# Mutational analysis of a nanobody designed against UPF0235 protein C7378_2053

Target, UPF0235 protein C7378_2053 from Terriglobia: MSRFKSAENSAELRARLVREGSLILEIKVIPRAPVSGVAERMANGALKIKVAAPPEKGKANDEVCAVLAEYLDVPKRNVEVMLGHTSHQKRVRVVI

Starting nanobody, numbered sequentially along the chain: EVQLVESGGGLVQAGGSLRLSCVASGITLSGRRVAWYRQPPGNERDWVATIYQDVTVEADSVKGRFTVSRDNAKNTLYLQMNSLEPEDTATYYCWDSQDKIWGQGTLVTVSS

Here is the predicted structure of the unmutated complex.
């Protein structure tokens, strides 16, 4: 089995989003992955997100927002990197 | 002007069912995050259930017994309450998160 398993339990995060109206997510980016997607929830509660884009900061941030938007079934414009624009560790806000 | 008007409250025996309605005017409810809250006598207002688009979430205390739904054609939010218990006695309010508007409330009394 690959070290990265497919994303789990988007329903739980989406339910929290619907209940609260917003989420603040801590993201660990894995760049240059063969396929983009949410890989797993880390022990500290952060989401590990694979991006296919090269490590150029603008493309990675855009891909993180696109991955999360699809994962949570929200418009991409509702997903914003708040902190860590130049870091593999990012804080992302989702608002509905 | 935005208004939310609840109805359908009343007296019901434990184990019974009741459906609450919240009719909106001045806004279109379709796609919005809207919710039911309740305030038991002498207590704070508690969250009951929320709907956004086609996703619903319910508080653990009512999960499996209460169902929130929306009829976009009637611009109406519903709360179907089944297997009612005396602890469900409260004034029930609908709430729209976008405009932060509350309805006037409708009283539900569940007798043992």
């Amino acid at each position: 089995m690959s070290r990265f398993k497919s994303a789990e339990n988007s329903a739980e995060l989406r339910a929290r989003l619907v209940r609260e109206g917003s989420l603040i997510l801590e993201i660990k980016v894995i760049p240059r992955a063969p396929v983009s997607g949410v890989a797993e929830r880390m022990a500290n509660g952060a989401l590990k997100i694979k991006v296919a884009a090269p490590p150029e900061k603008g493309k990675a941030n855009d891909e993180v927002c696109a991955v999360l938007a699809e994962y949570l079934d929200v418009p991409k414009r509702n997903v914003e990197v708040m902190l860590g624009h130049t870091s593999h560790q990012k804080r992302v806000r989702v608002v509905i | 002007e935005v208004q939310l008007v609840e109805s359908g409250g009343g007296l019901v025996q434990a184990g019974g069912s009741l459906r609450l309605s919240c009719v909106a005017s001045g806004i279109t409810l379709s796609g919005r995050r809207v919710a039911w809250y309740r305030q038991p006598p002498g207590n704070e207002r508690d969250w009951v259930a929320t709907i956004y688009q086609d996703v619903t979430v319910e508080a653990d205390s009512v999960k499996g017994r209460f169902t929130v739904s929306r009829d976009n054609a009637k611009n109406t939010l519903y709360l179907q309450m089944n297997s009612l218990e005396p602890e469900d006695t409260a004034t029930y309010y609908c709430w729209d998160s976008q405009d932060k508007i509350w309805g006037q409330g409708t009283l539900v009394t569940v007798s043992s």

All structures and binding effects below, however plausible, are computed predictions and have not been measured.

## Step 1. Positions 50 and 55

The mutant combining threonine 50 to tryptophan and valine 55 to glutamine looks, in prediction, like a large step backward. In the binder's CDR2, Thr50 rests against target Val18, and Val55 against target Arg14 and Val18. The mutant has no reliable pose, perhaps because larger side chains crowd this helix.

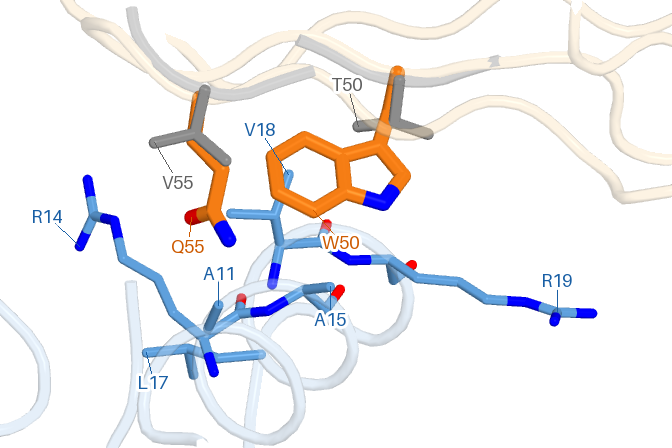
Threonine 50 to tryptophan and valine 55 to glutamine near target Arg14 and Val18, with old side chains gray, new ones orange and target residues blue. In every panel, a dashed line is a polar contact in that particular model; the discussion ignores those that don't recur across predictions.

## Step 2. Positions 30 and 32

Serine 30 to lysine with arginine 32 to serine is expected to strengthen binding greatly. Neither CDR1 position touches the target consistently, before or after, and binder Gln53 loses its hydrogen bond to target Arg14, so the contacts do not explain the gain. Both mutations enter the working design.

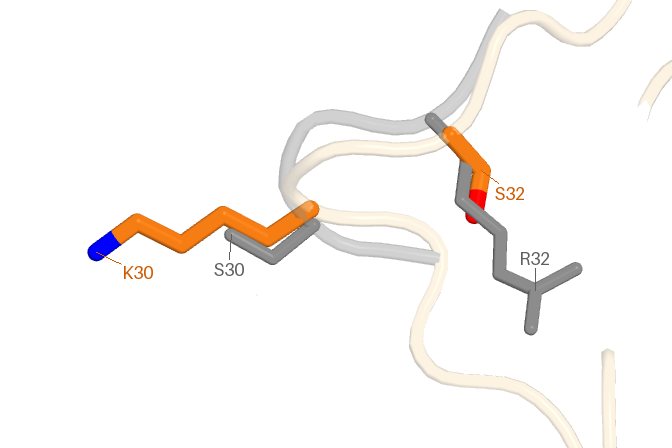
Serine 30 to lysine and arginine 32 to serine, with no target residue close enough to draw.

## Step 3. Positions 54 and 97

Aspartate 54 to arginine with serine 97 to isoleucine probably impairs predicted binding severely. Binder Asp54 forms a salt bridge with target Arg14, despite lying near the like-charged target Asp73, while Ser97 in CDR3 only grazes target Ile96. No convincing complex remains, possibly because the new arginine repels Arg14.

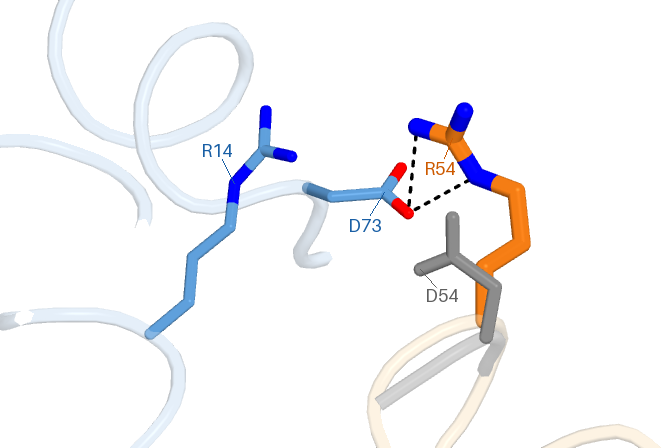
Aspartate 54 to arginine, with target Arg14 and Asp73.

## Step 4. Positions 33 and 52

Following arginine 33 to tryptophan and tyrosine 52 to valine, the complex shows greatly impaired predicted binding. Binder Arg33, in CDR1, hydrogen-bonds to the backbone of target Val18 and Arg19 and contacts target Gly21 and Ile96. Binder Tyr52 covers target Val18, Val74 and Ile96. Disturbing both could explain why the mutant cannot be placed reliably.

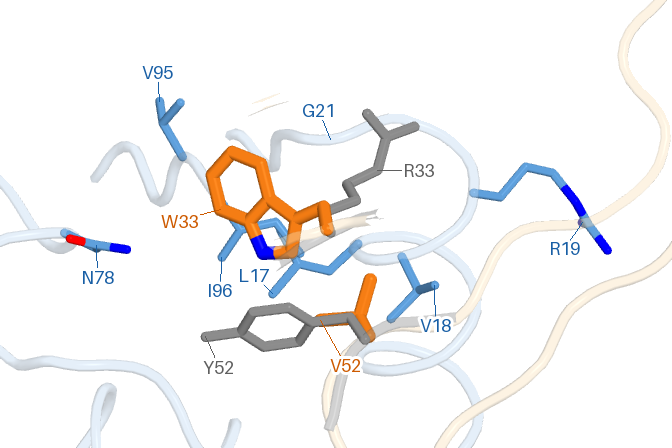
Arginine 33 to tryptophan and tyrosine 52 to valine, near target Val18, Arg19, Gly21 and Ile96.

## Step 5. Positions 51 and 52

The computed effect of isoleucine 51 to leucine with tyrosine 52 to glycine is to weaken binding sharply. Binder Ile51 merely brushes target Val18, so the uncertain pose more likely reflects removal of the tyrosine ring from the target's hydrophobic patch.

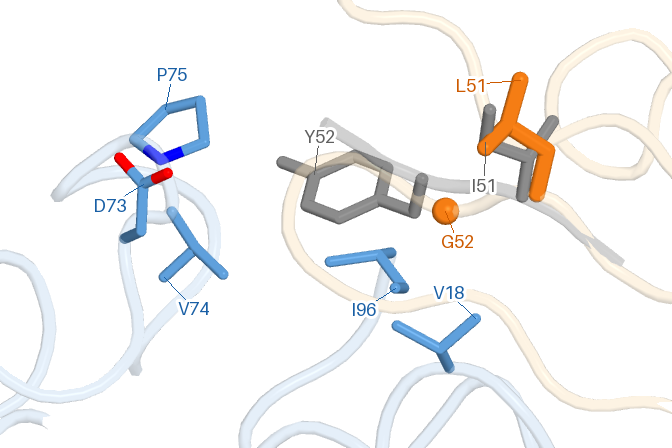
Isoleucine 51 to leucine and tyrosine 52 to glycine, near target Val18, Val74 and Ile96.

## Step 6. Positions 55 and 97

The mutant with valine 55 to tryptophan and serine 97 to phenylalanine looks like a predicted setback. Binder Trp55 keeps the valine's contacts and reaches target Leu72, Asp73 and Val74, while Phe97 makes no lasting contact. Binder Asp54 loses both its salt bridge and its proximity to Asp73. The wider coverage may come at the cost of shifting CDR2.

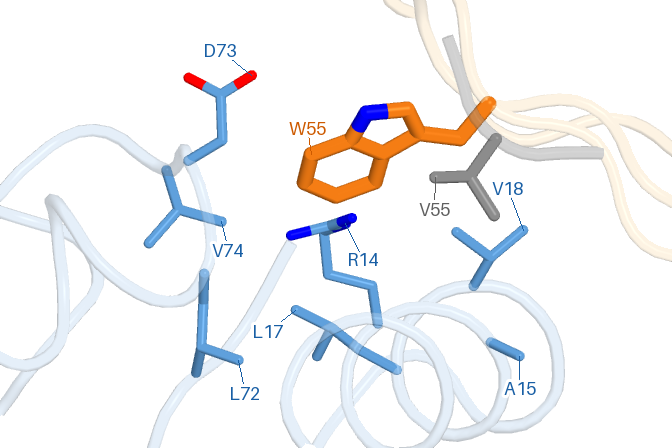
Valine 55 to tryptophan, with target Arg14, Val18, Leu72, Asp73 and Val74.

## Step 7. Positions 55 and 58

Valine 55 to glycine with glutamate 58 to aspartate is expected to weaken binding greatly. Binder Glu58 has no steady partner, whereas glycine removes the side chain lying against target Arg14 and Val18. That loss, or added flexibility, may be why no dependable pose emerges.

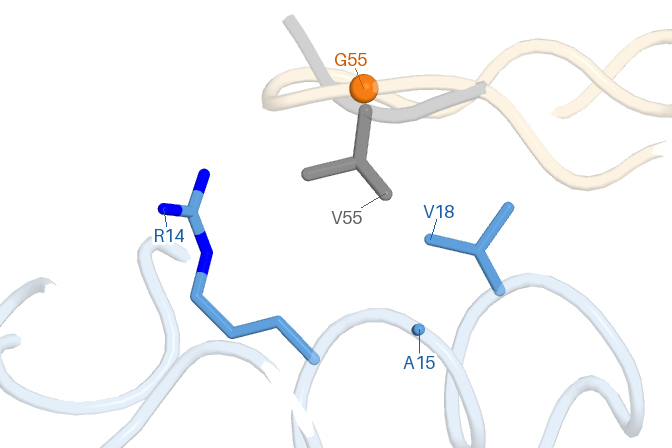
Valine 55 to glycine, near target Arg14, Ala15 and Val18.

## Step 8. Positions 50 and 52

Threonine 50 to aspartate with tyrosine 52 to phenylalanine probably impairs modelled binding severely. Both original residues contact target Val18, and the mutant finds no clear docking position. A charge beside this nonpolar residue is plausibly costly, although loss of the tyrosine hydroxyl may also matter.

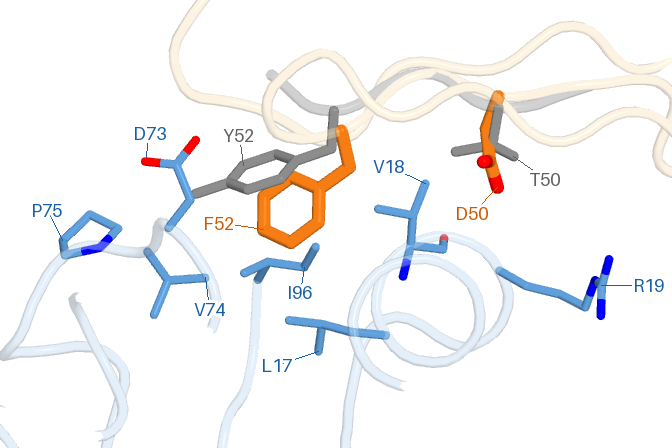
Threonine 50 to aspartate and tyrosine 52 to phenylalanine, near target Val18, Val74 and Ile96.

## Step 9. Positions 33 and 52

Following arginine 33 to serine and tyrosine 52 to valine, predicted binding is far poorer, and the pose is unresolved. Serine is probably too short to reach the target backbone as arginine does, and valine offers less hydrophobic surface than tyrosine.

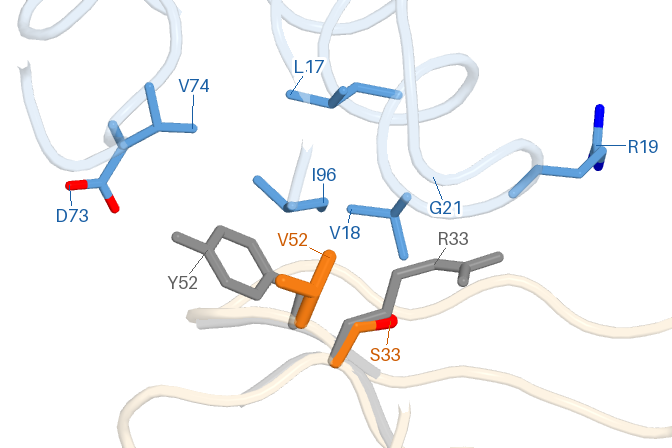
Arginine 33 to serine and tyrosine 52 to valine, near target Val18, Arg19 and Ile96.

## Step 10. Positions 32 and 56

The computed effect of serine 32 to glutamine with threonine 56 to alanine is a large loss of binding. Neither position holds a target contact in either design. Binder Asp54 moves out of range of target Arg14 and Asp73, hinting at an indirect change in loop placement, but the cause is unclear.

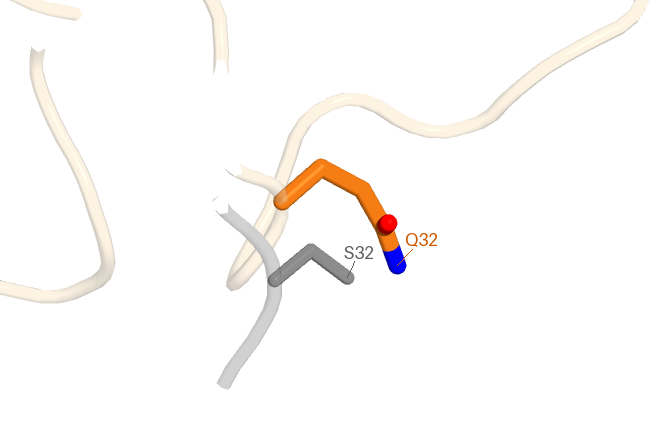
Serine 32 to glutamine, with no target residue close enough to draw.

## Step 11. Positions 52 and 97

The mutant with tyrosine 52 to isoleucine and serine 97 to aspartate looks far weaker in prediction. No trustworthy pose is found. Isoleucine may fit the target's hydrophobic patch less well than a flat ring, and the aspartate could bring a charge near target Ile96.

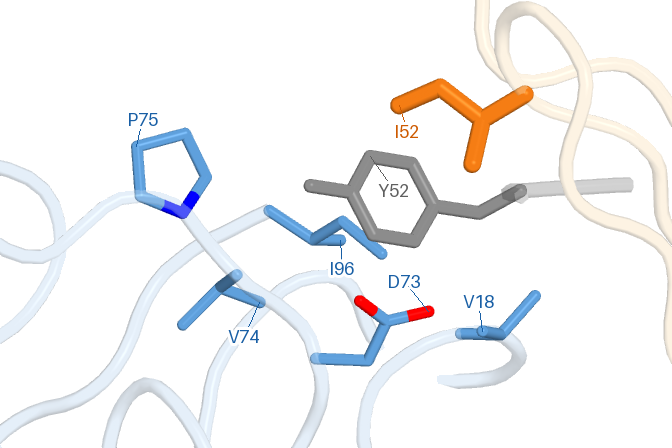
Tyrosine 52 to isoleucine, with target Val18, Val74 and Ile96.

## Step 12. Positions 51 and 53

Isoleucine 51 to threonine with glutamine 53 to asparagine is expected to strengthen binding. Binder position 51 still only skims target Val18. Where Gln53 scarcely reached target Asp73, the shorter Asn53 hydrogen-bonds to its backbone and side chain. This may outweigh the loss of binder Asp54's salt bridge, especially as Asp54 also leaves the like charge of Asp73. The working design takes both mutations.

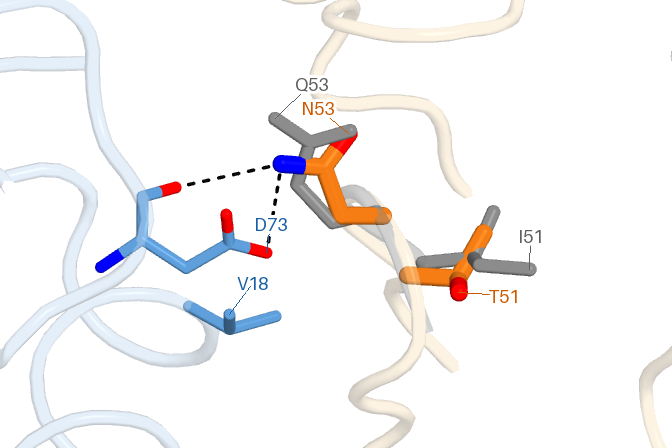
Isoleucine 51 to threonine and glutamine 53 to asparagine, with target Val18 and Asp73.

## Step 13. Positions 33 and 52

Arginine 33 to leucine with tyrosine 52 to valine probably impairs predicted binding severely. Leucine's side chain cannot donate hydrogen bonds to the backbone of target Val18 and Arg19. The pose is again uncertain, though the recurring valine mutation could itself be responsible.

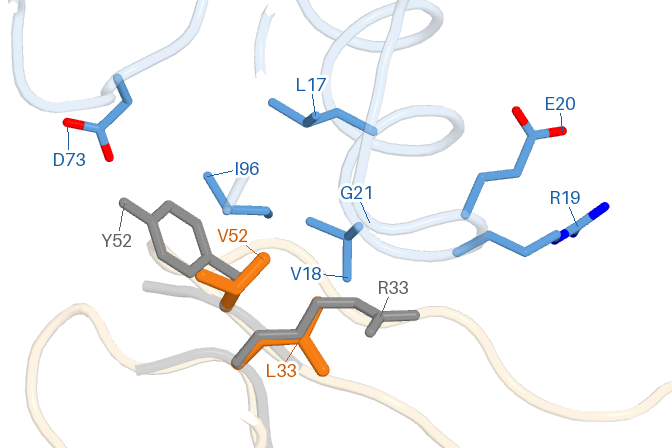
Arginine 33 to leucine and tyrosine 52 to valine, near target Val18, Arg19 and Ile96.

## Step 14. Positions 52 and 53

Following tyrosine 52 to alanine and asparagine 53 to aspartate, the modelled complex shows much weaker binding and no settled arrangement. Alanine likely leaves the hydrophobic patch uncovered, while aspartate replaces a hydrogen-bond donor with a negative charge facing target Asp73.

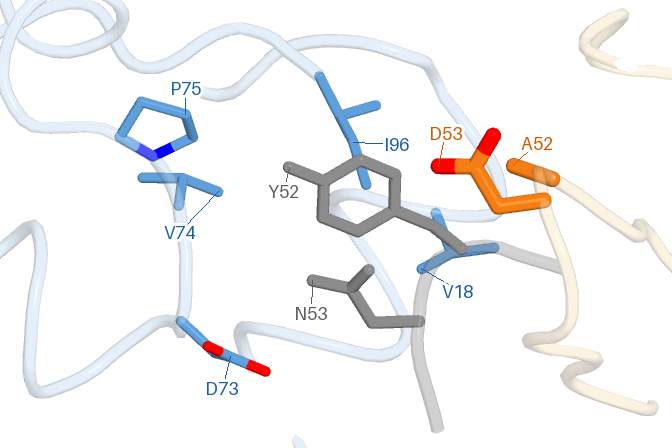
Tyrosine 52 to alanine and asparagine 53 to aspartate, with target Val18, Asp73 and Val74.

## Step 15. Positions 52 and 55

The predicted effect of tyrosine 52 to phenylalanine with valine 55 to lysine is to weaken binding greatly. Lysine would put a positive charge where valine meets target Arg14. This may explain the ill-defined pose, but phenylalanine, also present in step 8, cannot be excluded.

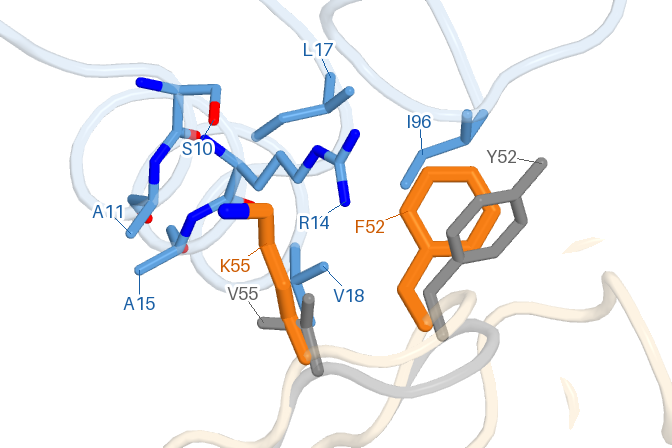
Tyrosine 52 to phenylalanine and valine 55 to lysine, near target Arg14, Val18 and Ile96.

## Step 16. Positions 52 and 55

The mutant with tyrosine 52 to leucine and valine 55 to phenylalanine looks like a major predicted loss. Both positions around target Val18 stay hydrophobic, yet no credible pose results, suggesting that shape matters as well as nonpolar character.

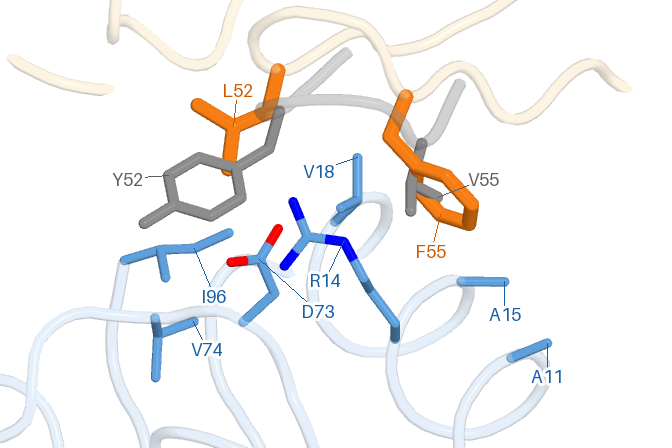
Tyrosine 52 to leucine and valine 55 to phenylalanine, with target Arg14, Val18 and Val74.

## Step 17. Positions 53 and 97

Asparagine 53 to histidine with serine 97 to phenylalanine is expected to strengthen binding. Binder His53 retains both hydrogen bonds to target Asp73 and adds packing against it, a plausible source of the gain. Binder Asp54 recovers its salt bridge to target Arg14, again lying near Asp73. Phe97 lacks steady contact, and its tolerance here points to Trp55 as the liability in step 6. Both mutations join the working design.

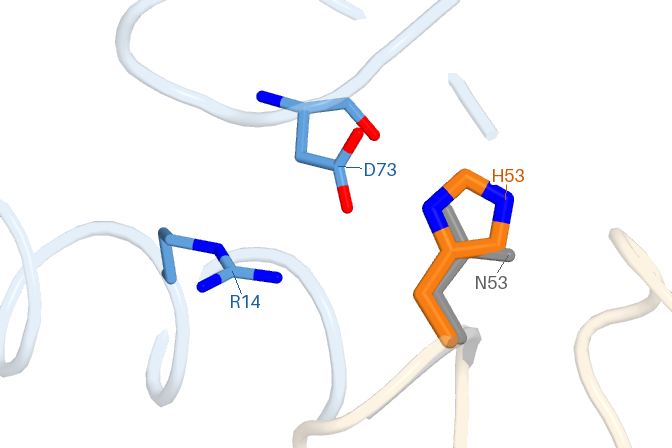
Asparagine 53 to histidine, with target Arg14 and Asp73.

## Step 18. Positions 54 and 55

Aspartate 54 to glutamate with valine 55 to asparagine probably impairs computed binding severely, leaving the pose in doubt. The longer glutamate may misalign the salt bridge to target Arg14, and polar asparagine is likely a poor partner for target Val18.

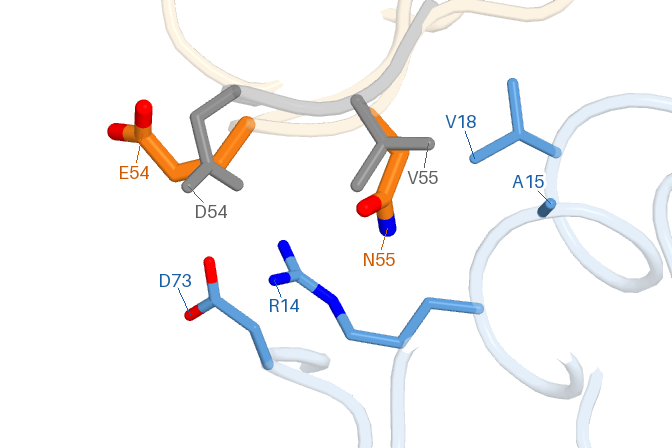
Aspartate 54 to glutamate and valine 55 to asparagine, near target Arg14, Val18 and Asp73.

## Final design and target preferences

The best design is that of step 17, carrying Lys30, Ser32, Thr51, His53 and Phe97. It has a confidently modelled interface and far better predicted binding than the start.

Final sequence: EVQLVESGGGLVQAGGSLRLSCVASGITLKGSRVAWYRQPPGNERDWVATTYHDVTVEADSVKGRFTVSRDNAKNTLYLQMNSLEPEDTATYYCWDFQDKIWGQGTLVTVSS

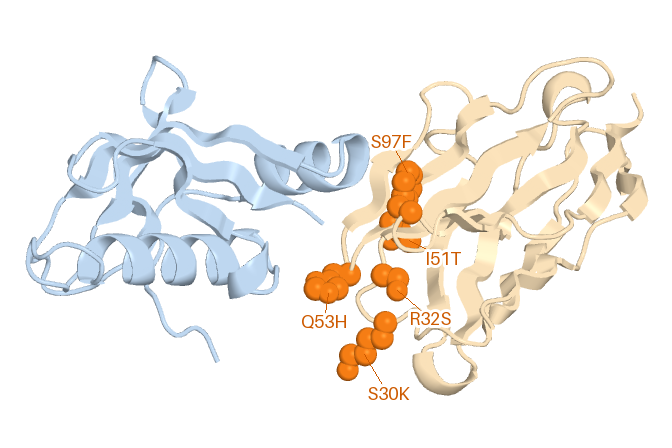
The final complex, target pale blue and binder pale orange, with side chains that differ from the start as orange spheres.

The predictions favor a binder that surrounds target Val18 with compact Thr50 and Val55 and aromatic Tyr52, which also reaches target Ile96. Binder Val57 and framework Trp47, both unvaried, lie against target Arg19, with Val57 also meeting Ala15. The favored polar contacts are a long hydrogen-bond donor, Arg33, for the backbone at the end of the target helix, and a short donor, Asn53 or apparently better His53, for target Asp73. Binder Asp54 complements target Arg14, although one improvement occurs without that salt bridge.

The predictions disfavor replacing binder Tyr52, even with phenylalanine, shrinking, enlarging or adding polarity at Val55, and exchanging Arg33, Thr50 or Asp54. Like charges facing target Arg14 or Asp73 also appear risky. Positions without steady contact still deserve care, since both pairs involving binder position 32 have large predicted effects. Because every step changes two residues, these preferences for individual positions remain inferences.